The surface this binder covers is a largely hydrophobic patch where helices meet a set of strands, bordered by a loop and a few positive charges. It belongs to a bacterial target, the microcin J25-processing protein McjB C-terminal domain-containing protein. Every structure and outcome here is computed, and none comes from a binding experiment.

Target sequence: MPNLPRTINRLKDPRDLWLFLRILAALIILPRKIKKKAFPDLLNDMNPGISPDAGSPQNLNKTVGFVDTLLKYRFFQSYGKCLLRSLLLFRFLREQGWPVEIHFGVRRTGDGKNEITGHSWLVLSGKPFLETESDEYSFVTTYSYPS

The starting design is a 94-residue helical minibinder: SSLDDIPAGLDSDDPDEVFAALREIVRAAREGELDPEVYAEALRHLERFIEREEAADDDDEDAEERRRRLIELRQLYLIFQLAKYQAEKRAAQQ

Predicted complex (target, then binder):
């Protein structure tokens, strides 16, 4: 459930405001880039150099919070939540020094016969990272980046 | 099942037949490597289906189901682009 007052409190710091605005701008631009570029090329464009500074848990939590808050709005859900969430976190967490990978694949539904659904998620040190709401399904990786 | 059957399902107006065809392509890919052209054909059919769904009138009672289906199709489209790229890369390395 979104907590608007908590999000507003994080925007008092100019650095946090700048991060939020950068995430918002990226989220607005990303659907256009997905339509205009071959997706493998887009992944290369989304990969910043990893900062030499060690990743801060506080900055990670702020980044996740900003992304998740923005993706609660239907306007930003043209590709669903999981894809845009994974792409934004991949870009900004690597920028902050977290060497996350992004994985793509399919998940089997609970009954196994009826649906194949595309999914994307982050991986850190070989394990799913910051993943939510996936207990019912197993994920089958079909592509990982960087590879 | 044969890949010849899958393209016909992708042309269907019935979403269930389209997703069944997509499931068959995914099953075939897990059983062995597919030619990049199989993915290219699937992508062309997905593009048409996505465009048709995007053009559909939003005033009917199925609008929310269509929205969810469109999101799923867009995600699968991107995953098939990656599968095609990977298949092309493997073929070039042989």

The binder's third helix runs from the target's loop around Y79 to its F39, P40 and Y143, while the first helix lies near target R108 and I116. Each step makes one or two substitutions in the baseline, the best design so far.

## Step 1: L76I

With L76I, the design is predicted to bind more tightly. The leucine, in the third helix, only grazes target I116 and G118, whereas isoleucine rests against I116. Branching closer to the backbone probably puts its hydrophobic bulk where that strand can meet it. I76 joins the baseline.

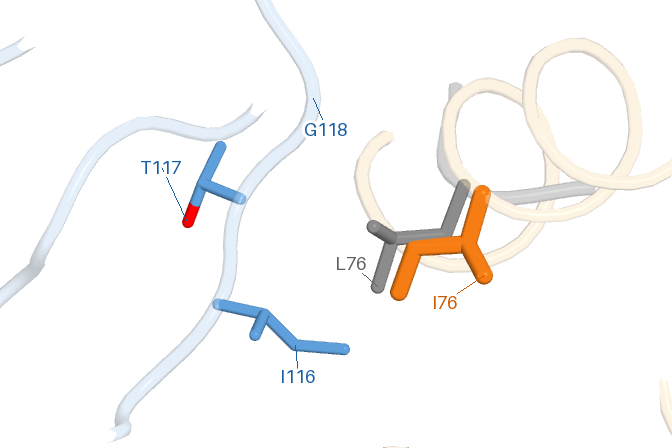
L76I beside target I116, T117 and G118, with the old side chain gray, the new one orange and target residues blue. Here and below, any dashes link polar atoms that lie close in one sampled model; some don't hold up in repeat predictions, and the text doesn't count them.

## Step 2: E54Y and L78F

E54Y and L78F together make the modelled interaction much weaker, and the binder can no longer be placed reliably. In the baseline, E54 in the second helix forms a salt bridge with target K35, and L78 nestles against target I34, F39 and Y79. Tyrosine gives up the charge and phenylalanine may crowd the hydrophobic site, so either could be responsible.

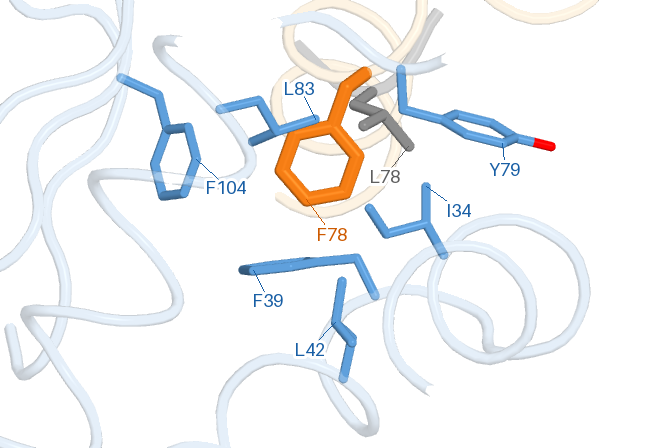
L78F among target I34, F39 and Y79.

## Step 3: I71Y

The I71Y variant is predicted to bind far more weakly. Binder I71 sits against G80 in the target's loop, and with tyrosine there is no dependable model of the complex. Glycine lets a neighbor approach the backbone closely, which may leave too little room for a large ring.

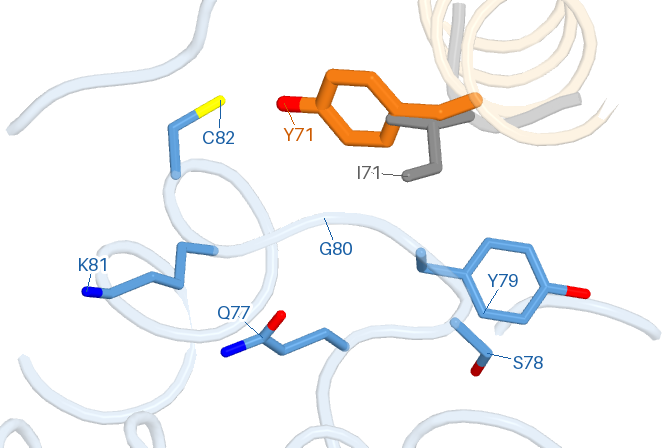
I71Y beside target Y79 and G80.

## Step 4: Q75R

Q75R leaves the predicted binding about where it was. Like glutamine, arginine hydrogen-bonds to the backbone of target Y79, and it also reaches the backbone of G118. Binder E72 gains contacts with target T117 and G118, while binder V26 loses I116. The extra bonds bring no net benefit, and Q75 stays.

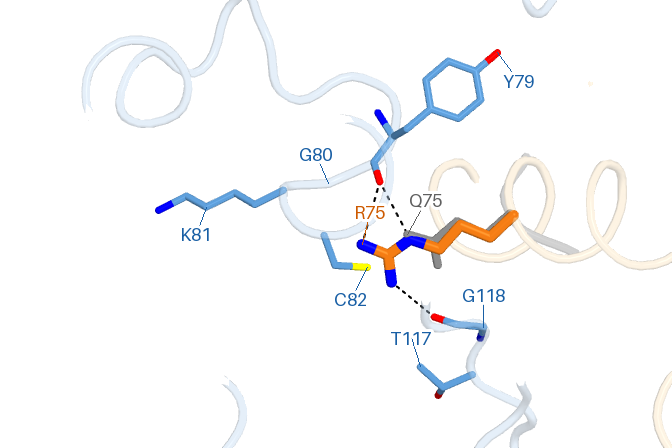
Q75R between target Y79 and G118.

## Step 5: R67L and Q81R

Combining R67L with Q81R weakens the modelled interaction sharply. Binder R67 lies against the target's R74 despite their like charges, and binder Q81 both touches target F39 and hydrogen-bonds to its backbone. The variant has no trustworthy binding position, so it is unclear whether the loss arises at one site or both.

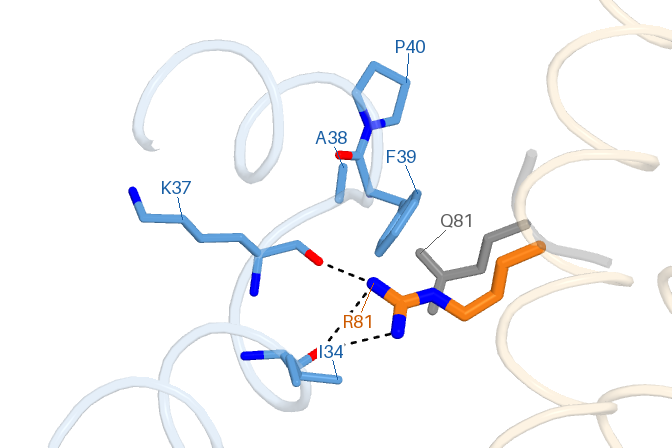
Q81R near target A38, F39 and P40.

## Step 6: Q86K

After Q86K, the predicted affinity is essentially unchanged. Lysine keeps glutamine's contact with target Y143 and adds a hydrogen bond to the backbone of T142, while binder I79 picks up target V106. Either long polar side chain seems to suit this end of the helix. The baseline keeps Q86.

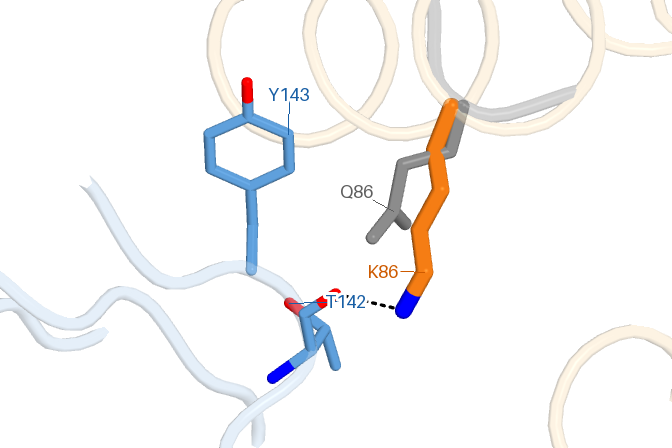
Q86K next to target T142 and Y143.

## Step 7: L22G

L22G is predicted to make binding much weaker. L22, in the first helix, leans on target I116, and glycine makes no lasting contact. Binder I76 loses I116 too, a loss that a new contact between binder R30 and target V140 does not offset. Removing the side chain probably undoes a small hydrophobic cluster, and glycine may also loosen the helix.

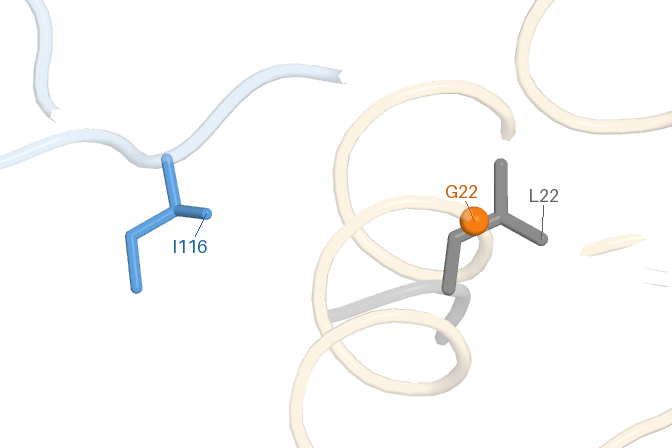
L22G opposite target I116.

## Step 8: R67D and Q75L

The modelled interaction gets far weaker with R67D and Q75L. Aspartate might seem a good partner for the target's R74, but it makes no stable contact where arginine did. Leucine touches target L83, G118 and H119 but cannot make glutamine's hydrogen bond to Y79, and binder L78 loses Y79 as well. A looser hold on the loop is a plausible cause, though the two effects cannot be separated.

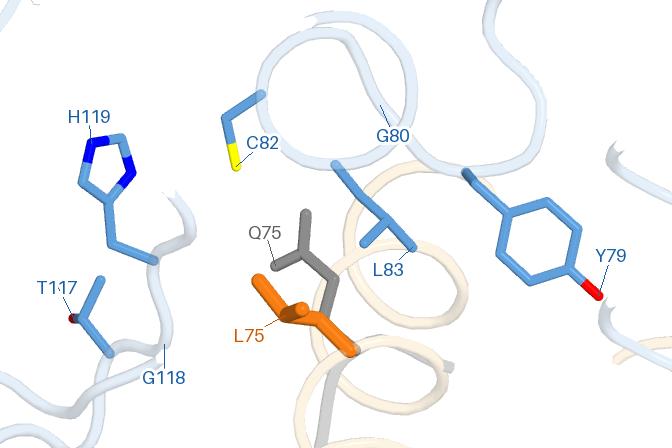
Q75L near target Y79, L83, G118 and H119.

## Step 9: L82S

With L82S, the design is expected to bind much more weakly. Leucine fills the space among target F39, P40, F104 and Y143, while serine reaches only F39 and Y143. Contacts shift elsewhere too, and binder Q81 loses its hydrogen bond to F39. A small polar side chain appears to leave this hydrophobic pocket underfilled.

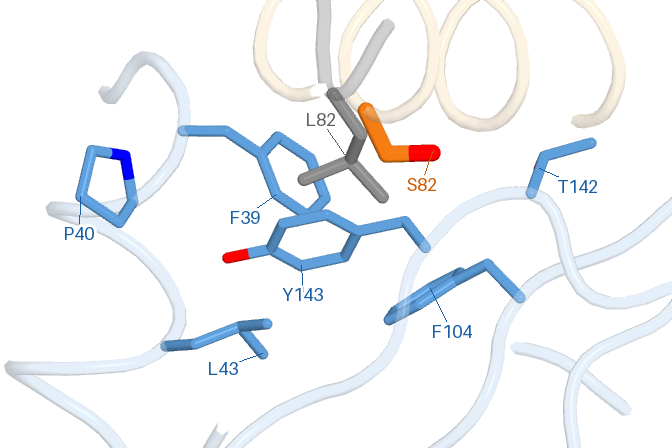
L82S among target F39, P40, F104 and Y143.

## Step 10: Q75T

Q75T brings a large drop in predicted affinity, and the binder's placement becomes uncertain. Threonine is polar, but probably too short to reach the backbone of target Y79 as glutamine and arginine do. It is also less comfortable in a helix.

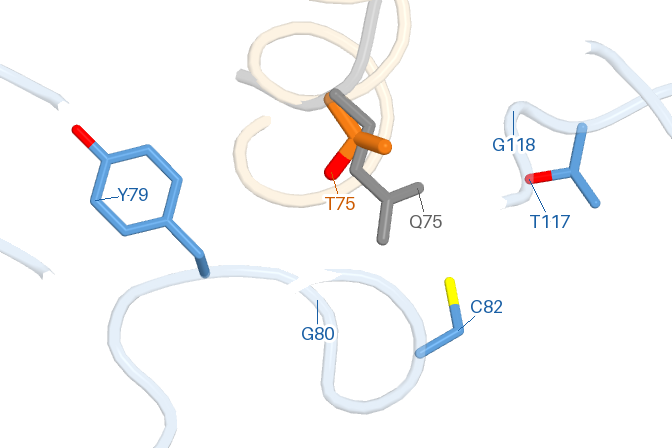
Q75T near target Y79 and G80.

## Step 11: L22F and L82F

A design carrying L22F and L82F is predicted to bind far more weakly. The leucines rest on target I116 and in the pocket by F39 and F104, respectively, and with both enlarged no convincing complex emerges. One or both rings may be too bulky, even though they keep the hydrophobic character.

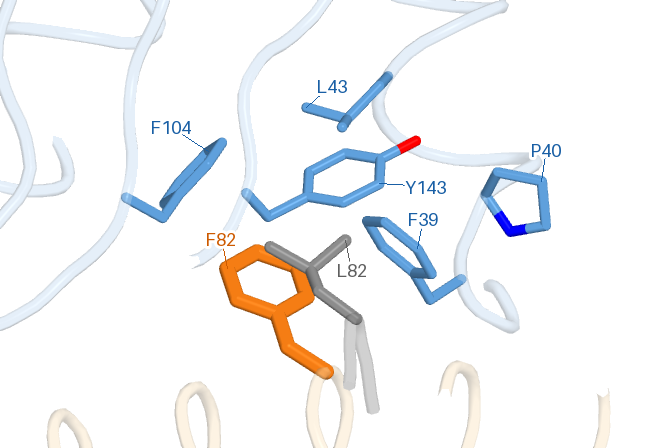
L82F among target F39, P40, F104 and Y143.

## Step 12: Y85H and Q86K

Y85H with Q86K makes little difference to the modelled interaction. Histidine lies against target P40 and Y143 just as tyrosine does, and lysine keeps the contact with Y143. A smaller ring seems sufficient at position 85. Neither substitution is kept at this step.

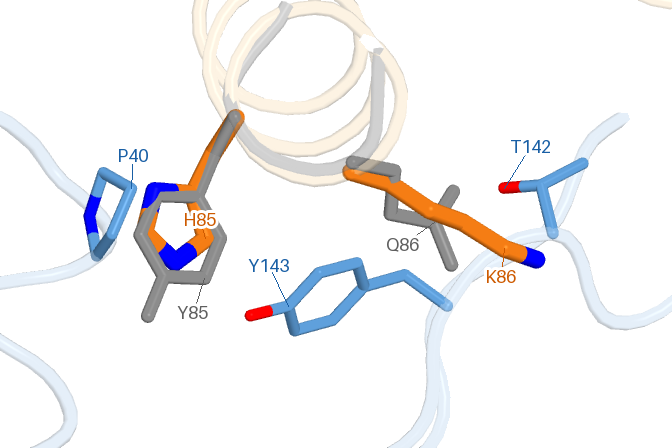
Y85H and Q86K beside target P40, T142 and Y143.

## Step 13: R30E and Y85H

The modelled interaction gets stronger with R30E and Y85H. In the first helix, R30 holds a positive charge close to target R108, whereas glutamate forms a salt bridge with it and touches V140. H85 retains target P40 and Y143, binder I79 gains target T142, and binder L82 gains target L43.

Turning repulsion into attraction is the likelier explanation, since Y85H appeared neutral in step 12, but R30E is not tested alone. Both substitutions enter the baseline, alongside I76.

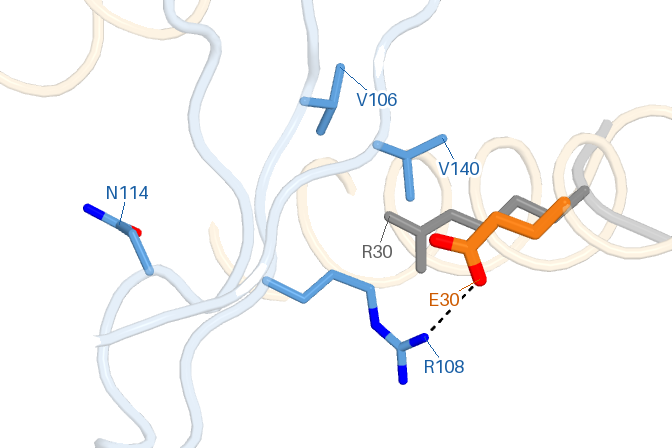
R30E near target R108 and V140.

## Step 14: R74K and I76L

With R74K and I76L, the design is predicted to bind more weakly. The binder's R74 hydrogen-bonds to the backbone of target S78 and lies against Y79, and lysine keeps only the Y79 contact. L76 still touches target I116 here, but binder I79 loses G118 and T142. Changes at either the loop or the strands could account for the decline.

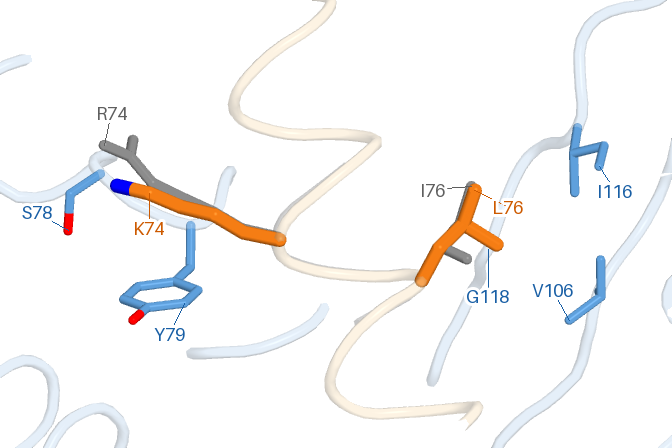
R74K and I76L with target S78, Y79, I116 and G118.

## Step 15: I76L

I76L alone makes the modelled interaction much weaker. Leucine gives up isoleucine's contact with target I116 and merely brushes G118, while binder I79 loses T142 and binder L82 loses L43. This echoes step 1 and suggests that side-chain shape here helps seat the whole helix. The drop exceeds that in step 14, so that result cannot be taken as evidence against K74.

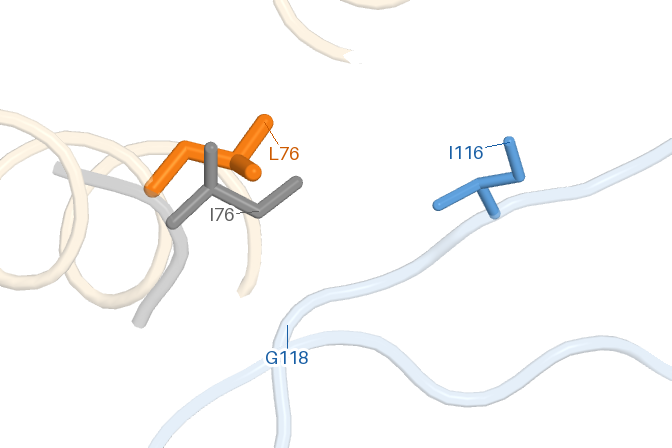
I76L beside target I116 and G118.

## Step 16: Q81A

Predicted binding is far weaker after Q81A. Glutamine lies against target F39 and hydrogen-bonds to its backbone, and alanine does neither. Binder L78 also loses target Y79, although binder I71 gains it. Q81 probably acts as a polar anchor beside the hydrophobic center.

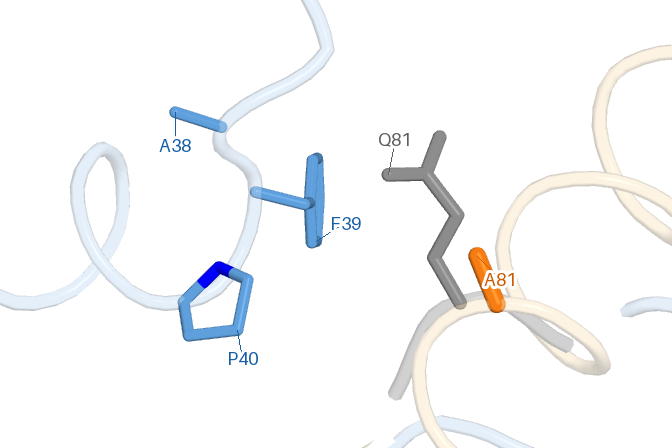
Q81A next to target A38, F39 and P40.

## Step 17: D16A and I76L

Paired, D16A and I76L are predicted to bind much more weakly than the baseline. Position 16, in the first helix, has no persistent target contact as either aspartate or alanine. L76 again loses target I116 and only skims G118. Since I76L alone causes a large drop, it is probably enough to explain this one.

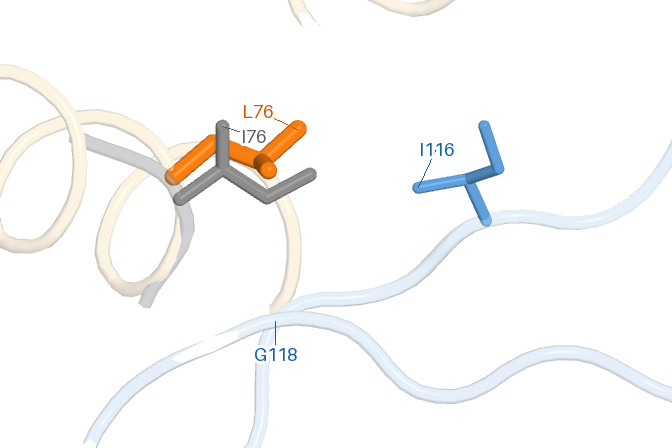
I76L near target I116 and G118.

## What the target wants

The best design overall comes from step 13. It carries R30E, L76I and Y85H, has a confidently modelled interface, and is predicted to bind more tightly than the starting design.

Its sequence: SSLDDIPAGLDSDDPDEVFAALREIVRAAEEGELDPEVYAEALRHLERFIEREEAADDDDEDAEERRRRLIELRQIYLIFQLAKHQAEKRAAQQ

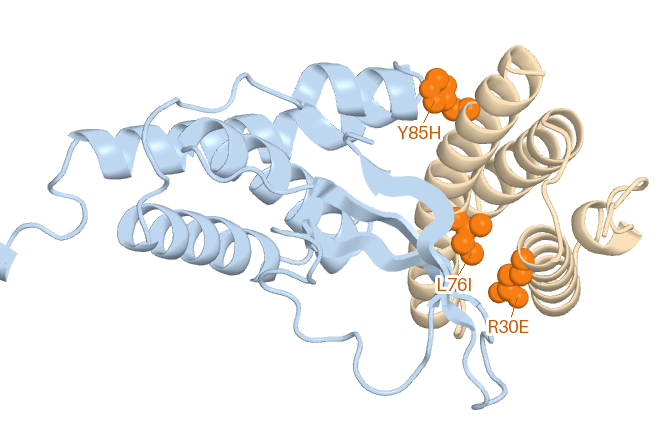
The whole final complex, with the target pale blue, the binder pale orange and side chains that differ from the start as orange spheres.

The predictions favor medium-sized aliphatic side chains along the binder's third helix: I71 against target G80, L78 and L82 around target F39, and I79 on the strands. Target I116 is best served by isoleucine at binder position 76, with L22 retained in the first helix.

Around that center, they favor polar side chains long enough to reach the target's backbone: glutamine or arginine at 75 for Y79, and glutamine at 81 for F39. An acid at 30, facing target R108, also appears helpful. The helix end is more forgiving, accepting tyrosine or histidine at 85 and glutamine or lysine at 86.

The models argue against glycine at 22, tyrosine at 71, threonine at 75, leucine at 76, alanine at 81 and serine at 82. Phenylalanine at 22, 78 or 82, leucine at 75, arginine at 81 and replacements for E54 or R67 also call for caution, though each is seen only as part of a pair.